Mutating a nanobody against a Lachnotalea sporulation protein

The target is a sporulation protein from Lachnotalea sp. AF33-28, possibly a single domain of it. The binding site lies mostly on strands, with a few loop residues, and offers a mix of hydrophobic, polar and positively charged side chains.

Target sequence: MIKGGAALFDAVQIYMNGNQSLYIENYKGLIHYTDQLIRIQAKKYKISVVGQELNIAAYTNEEMQITGFITDIRFEY

Starting binder, a 117-residue nanobody: QVQLAESGGGLVQPGGSLRLSCSASGGISSLNSVGWYRQAPGKQRELVASIILNLGDLTNYADSVKGRFTISRDNVEKRVYLEMNNLKPEDTAVYYCNAARGASEYWGQGTQVTVSS

The predicted pose of the binder on its target:
């Protein structure tokens, strides 16, 4: 999804509904997937989603939906 | 606790091939995912490849290795492999096995791969 103009071409987009649903766009791939850790490769960093009962409810060419009880989102280089 | 051990590193000429192996104490059946990272001198550690064992062996590769490297698993031997073909000098690095189970993450000690004439 492209929003807000050209400056967002390379950035991962994250949208949350509370702490139980997270949508992510513009990622490169999935590194780890457990019910407590989902790690995603982005262009310049990795994103670790930490929580409980984590599940990837949707995974397409353009977006991923993570559900569960999210406690932390970490950006790691 | 899970202990990871890498093997298969060594010295190889450009264009050559190596197969790295990662074993886990207790086997890989308890792990959710396994990845290979590498770190060259003066560079930061980077993801090379990953395999999500509880999602039908879904794989992910760094752009720099796509088409040359293959990550796979062997359920009988309980190992995860990184097959590296058409090796280049820029592939020279220490390669680390990394695994996840639940909230925990584990790292091996690394194995050296050197690509040089």
């Amino acid at each position: 999804m492209i929003k807000g103009g050209a400056a967002l071409f390379d950035a991962v987009q994250i949208y949350m509904n509370g702490n139980q649903s997270l949508y992510i766009e513009n990622y490169k791939g999935l590194i780890h997937y457990t019910d407590q850790l989902i790690r995603i490769q982005a262009k310049k960093y990795k994103i670790s989603v930490v929580g409980q009962e984590l599940n990837i409810a949707a995974y397409t060419n353009e977006e991923m939906q993570i559900t569960g009880f999210i406690t932390d989102i970490r950006f790691e280089y | 606790q899970v202990q990871l051990a890498e093997s298969g590193g060594g010295l190889v000429q450009p264009g050559g091939s190596l197969r790295l192996s990662c074993s886990a104490s207790g086997g890989i059946s308890s792990l959710n995912s396994v990845g290979w990272y590498r770190q060259a001198p003066g560079k930061q550690r980077e993801l090379v490849a990953s395999i999500i064992l509880n999602l039908g062996d879904l794989t992910n590769y760094a752009d720099s290795v796509k088409g040359r490297f293959t990550i796979s698993r062997d359920n009988v031997e309980k190992r995860v492999y990184l097959e590296m073909n058409n090796l280049k000098p820029e592939d020279t690095a220490v390669y680390y096995c990394n695994a996840a189970r639940g909230a925990s993450e584990y790292w091996g000690q690394g194995t050296q791969v050197t690509v040089s004439s």

None of these binders has been made or tested, so every structure and binding effect is a prediction. Numbering runs sequentially along each chain and follows no antibody scheme. All mutations are in the binder, and each mutant is compared with its parent, the best design up to that point.

Q: Does S50P/I52L/G102N sacrifice binding strength?

A: No, predicted strength improves, and this mutant becomes the parent. In CDR2, proline keeps the contact with target Ile31 but lacks the hydroxyl with which Ser50 bonds to the backbone of target Leu30. Framework Asn60 now bonds to that backbone instead, leaving target Gly29. Binder Leu52 covers target Leu30, Ile31 and His32, without isoleucine's reach to Tyr33. In CDR3, the backbone hydrogen bond from position 102 moves from target Thr34 to His32. That histidine also gains packing from binder Asn32 and loses its bond to binder Asn98, while binder Leu58 leaves target Tyr59. The interface appears to settle differently, and no single mutation can be credited.

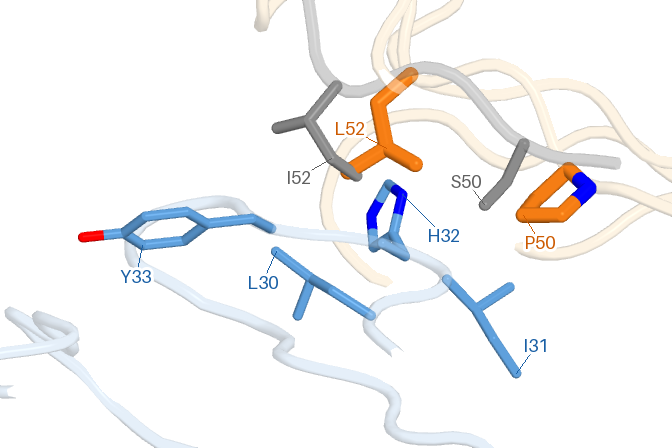
I52L and S50P beside target Leu30, Ile31, His32 and Tyr33, with old side chains gray, new ones orange and target residues blue. Here and below, any dashes link polar atoms that lie close in one sampled model; the text follows the consensus of the predictions, so the two can differ.

Q: Does N54T/L58F/N102G damage binding to the target?

A: It does; predicted binding suffers badly, and no reliable complex emerges. In the parent, Asn54 hydrogen-bonds to the backbone of target Tyr33, Leu58 grazes target Leu30, and the Asn102 backbone bonds to target His32. Threonine may fall short, phenylalanine may crowd, or glycine may loosen CDR3, but their effects cannot be separated.

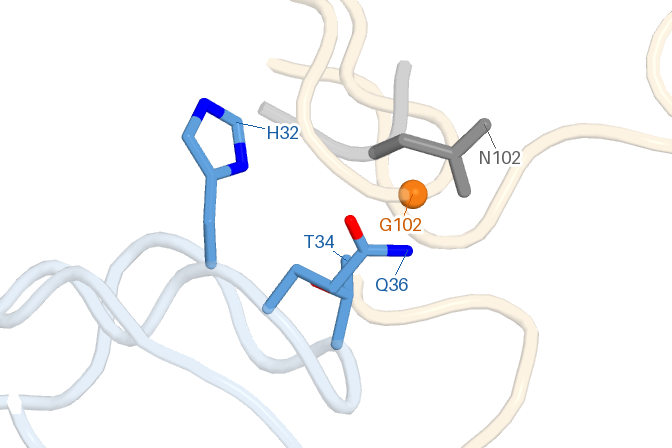
N102G beside target His32, Thr34 and Gln36.

Q: Would dropping L52P from the panel mean missing a better binder?

A: No, modelled binding declines steeply. Binder Leu52 spans target Leu30, Ile31 and His32, whereas the mutant has no dependable placement. Proline is shorter and restricts the backbone, so it probably gives up packing and may distort CDR2.

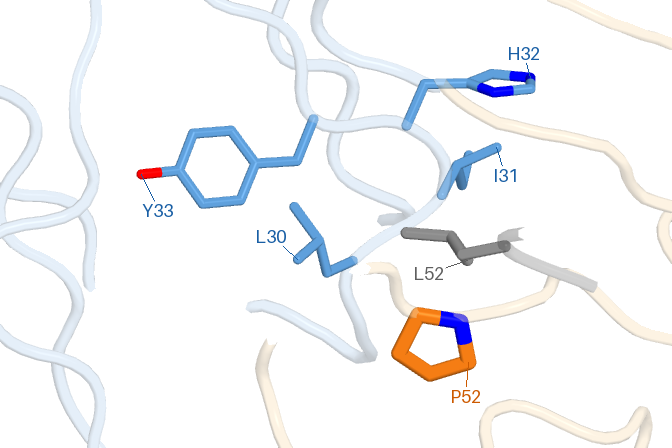
L52P beside target Leu30, Ile31, His32 and Tyr33.

Q: Would the S33Y mutant bind more weakly than the parent, or more strongly?

A: Far more weakly, by prediction. Ser33, in CDR1, both rests against target His32 and hydrogen-bonds to it. Tyrosine retains a hydroxyl but carries it beyond a large ring, likely too far out for the same bond, and the docking becomes uncertain.

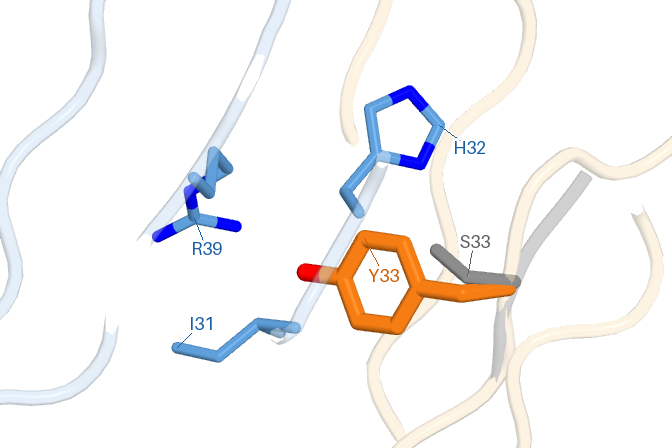
S33Y overlaid on the parent's pose, with target Ile31, His32 and Arg39.

Q: Does N54L sacrifice binding strength?

A: Yes, a great deal of predicted strength is lost, along with any clear binding mode. Leucine is close to asparagine in size, but its side chain cannot hydrogen-bond to the backbone of target Tyr33. Filling the space at this CDR2 position is apparently not enough.

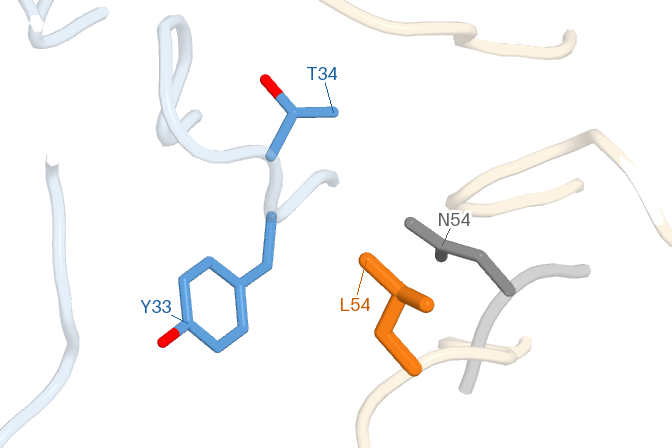
N54L beside target Tyr33 and Thr34.

Q: Is binding to the target damaged by S33T?

A: It is; computed binding suffers severely, and the binder cannot be placed with confidence. Threonine could in principle keep serine's hydrogen bond to target His32, since it adds only a methyl group. The result suggests a tight space, or a hydroxyl orientation that branching disturbs.

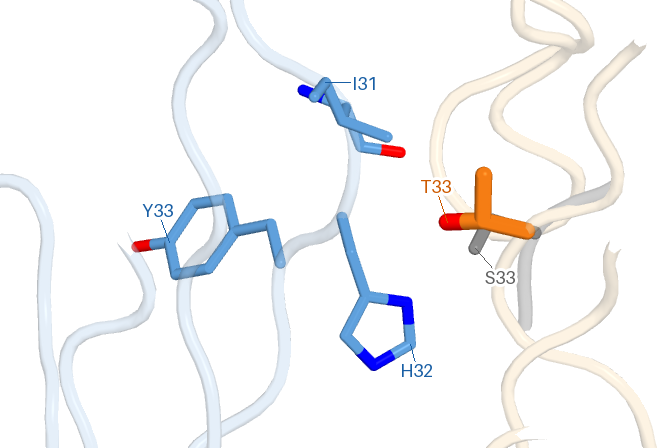
S33T overlaid on the parent's pose, with target Ile31, His32 and Tyr33.

Q: Would leaving out S33L mean missing a better binder?

A: No, predicted binding falls sharply, with no convincing complex. Leucine removes the hydroxyl that bonds to target His32 and adds bulk. As with tyrosine and threonine, lack of room is a plausible cause.

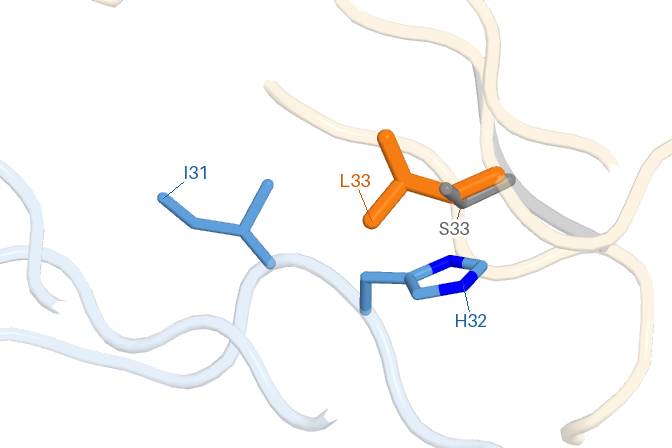
S33L overlaid on the parent's pose, with target Ile31 and His32.

Q: Would the N54D mutant be a weaker or a stronger binder than the parent?

A: Much weaker, according to the prediction, which yields no trustworthy pose. Aspartate has asparagine's shape, but it is charged and normally cannot donate a hydrogen bond. Binder Asn54 may therefore act as a donor to the backbone carbonyl of target Tyr33, which would also explain the leucine result.

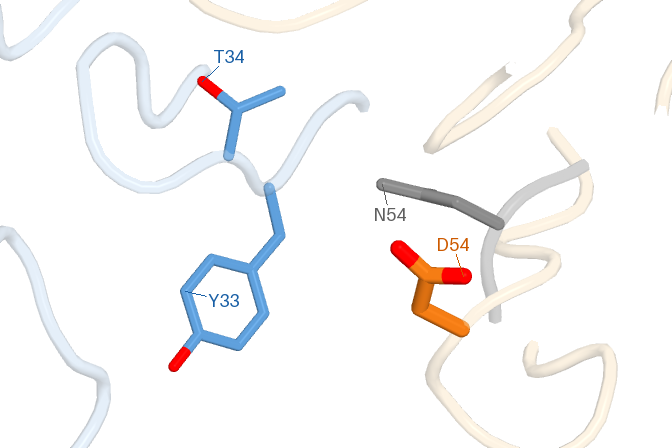
N54D beside target Tyr33 and Thr34.

Q: Does S33R/L52V/L58Y cost binding strength?

A: Yes, the predicted cost is large, and the bound arrangement is unresolved. Arginine puts a long, charged chain where serine meets target His32. Valine shortens the side chain lying over target Leu30, Ile31 and His32, and tyrosine enlarges one that only brushes Leu30. Earlier mutants make S33R a suspect, though any of these could contribute.

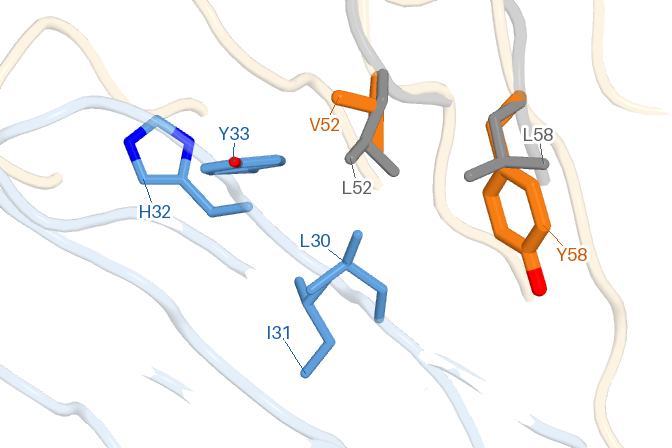
L52V and L58Y overlaid on the parent's pose, with target Leu30, Ile31, His32 and Tyr33.

Q: Does N54Y/N98W/N102T harm binding to the target?

A: It does; modelled binding suffers greatly, leaving no reliable contacts to inspect. Tyrosine removes the amide that bonds to the backbone of target Tyr33. Tryptophan adds bulk where binder Asn98 scarcely reaches target Arg39, and threonine adds a branch beside the backbone bond to target His32. Losing binder Asn54 might be enough, but this mutant does not isolate it.

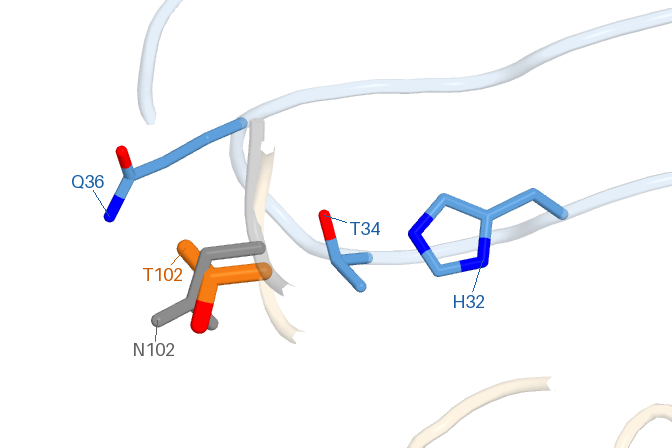
N102T beside target His32, Thr34 and Gln36.

Q: Would dropping A100L from the panel mean missing a better binder?

A: Yes, it is predicted to bind better, and it becomes the parent. Alanine and leucine at this CDR3 position both lie against target His32. With the partner unchanged, the contacts alone do not explain the gain, though the larger side chain plausibly buries more of the ring.

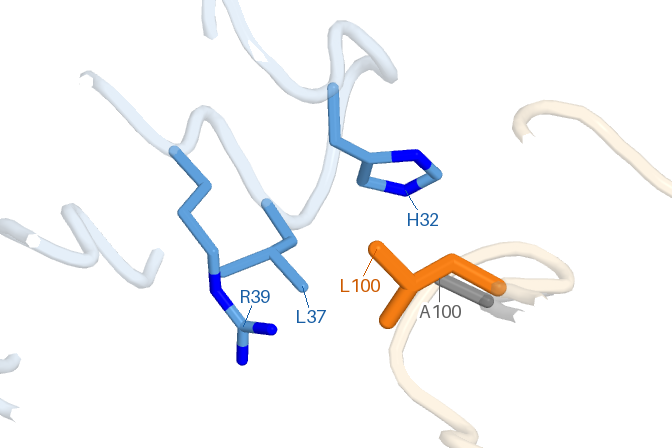
A100L beside target His32, Leu37 and Arg39.

Q: Would the L52Q mutant bind more weakly than this parent, or more strongly?

A: It is expected to bind far more weakly, with no settled position on the target. Glutamine has enough length to replace leucine, but brings a polar amide to target Leu30, Ile31 and His32. This largely hydrophobic patch probably offers little to repay stripping water from that amide.

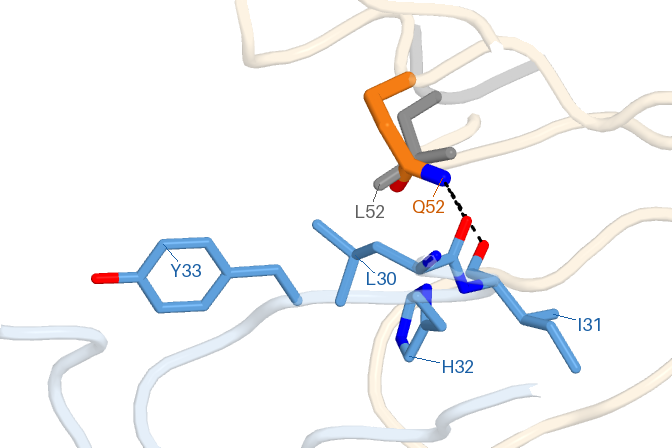
L52Q beside target Leu30, Ile31, His32 and Tyr33.

Q: Does L100E sacrifice binding strength?

A: Yes, predicted strength drops. Binder Glu100 still touches target His32, and it packs against target Arg39 and forms a salt bridge with it. Framework Tyr37 also gains a hydrogen bond to target Lys46. However, binder Glu105 loses its own bridge to that arginine. The mutant seems merely to swap one ion pair for another while giving up leucine's hydrophobic surface.

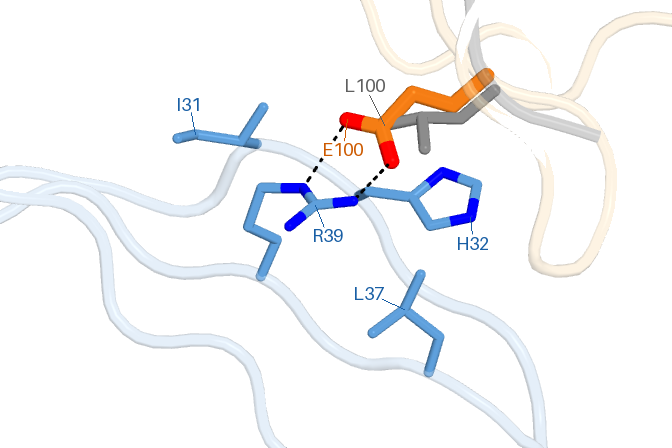
L100E beside target Ile31, His32, Leu37 and Arg39.

Q: Does A103V damage binding to the target?

A: It doesn't; computed binding improves, and this mutant becomes the parent. Ala103, in CDR3, makes only glancing contact with target Leu37, whereas valine sits against target Gln36. Its extra methyl groups likely fill a gap, since even a polar residue such as glutamine has carbon atoms to pack against.

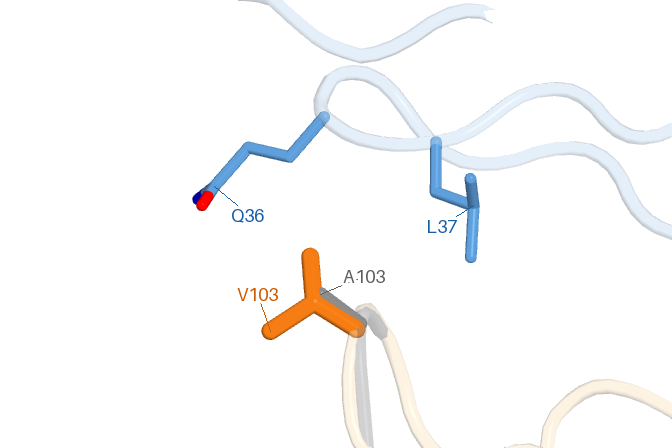
A103V beside target Gln36 and Leu37.

Q: Would leaving out P50M/L52F/N102T mean missing a better binder?

A: No, predicted binding declines heavily, and no credible complex forms. Flexible methionine replaces the rigid proline against target Ile31, and a broad ring replaces leucine over target Leu30, Ile31 and His32. Threonine displaces binder Asn102, which by now hydrogen-bonds to target Thr34 and touches Gln36 as well as making its backbone bond to His32. Crowding in CDR2 and lost CDR3 contacts are both possible causes.

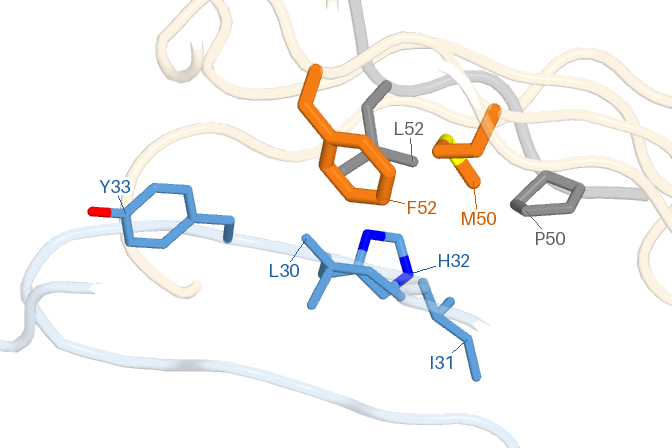
L52F and P50M beside target Leu30, Ile31, His32 and Tyr33.

Q: Would the N102S mutant be a weaker or a stronger binder than the parent?

A: Weaker, by prediction. Serine keeps the backbone bond to target His32 but loses the hydrogen bond to Thr34 and the packing against Gln36. Binder Leu100 also loses a contact it has in the parent with target Arg39. Asparagine's side chain therefore seems to matter, and serine is probably too short to stand in.

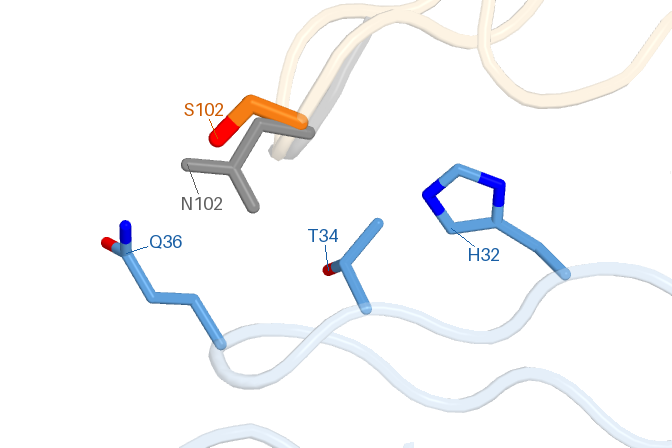
N102S beside target His32, Thr34 and Gln36.

Q: Does P50D cost binding strength?

A: Yes, modelled strength falls a long way, and the binder's placement becomes doubtful. Proline presents a compact, nonpolar ring to target Ile31. Aspartate would put a charge against that hydrophobic side chain, which is likely costly.

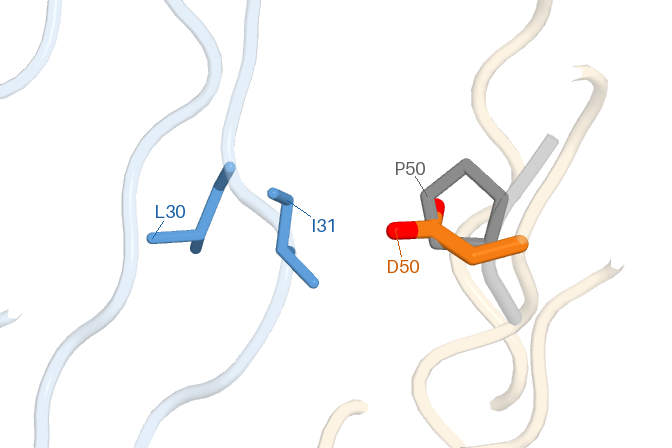
P50D overlaid on the parent's pose, with target Leu30 and Ile31.

The best design overall carries S50P/I52L/A100L/G102N/A103V. It is predicted to bind far better than the starting nanobody, with a confidently modelled interface.

Final sequence: QVQLAESGGGLVQPGGSLRLSCSASGGISSLNSVGWYRQAPGKQRELVAPILLNLGDLTNYADSVKGRFTISRDNVEKRVYLEMNNLKPEDTAVYYCNALRNVSEYWGQGTQVTVSS

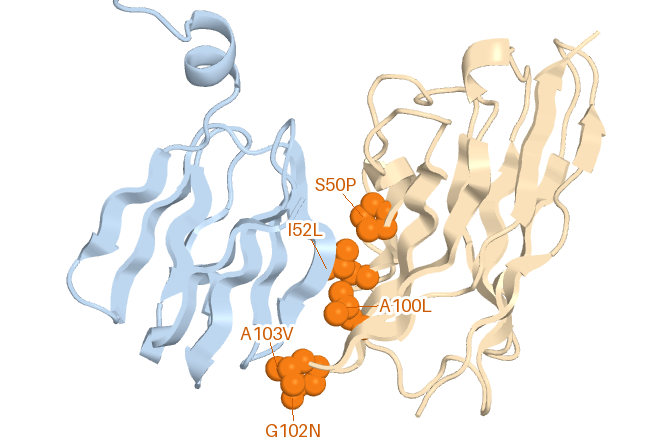
The whole final complex, with the target pale blue, the binder pale orange and side chains that differ from the start as orange spheres.

The predictions favor a binder that fits closely along target Leu30 through Thr34 and surrounds His32. In the binder, that means a small serine at 33 to bond with the histidine, a compact proline at 50 and a leucine at 52 over the hydrophobic patch, and an asparagine at 54 to bond with the target backbone. In CDR3, they favor leucine at 100 against target His32 and Arg39, asparagine at 102 reaching target Thr34 and Gln36, and valine at 103 against the same glutamine. Binder Asn32, Tyr37, Leu47, Leu55, Asn60 and the salt-bridging Glu105 complete the interface, although no mutant tests them.

The changes predicted to weaken binding, and so to avoid, are enlarging binder position 33, putting an acid at 50 or 100, placing proline or a polar amide at 52, removing the amide at 54, and shortening 102. Modest added hydrophobic bulk is favored at 100 and 103.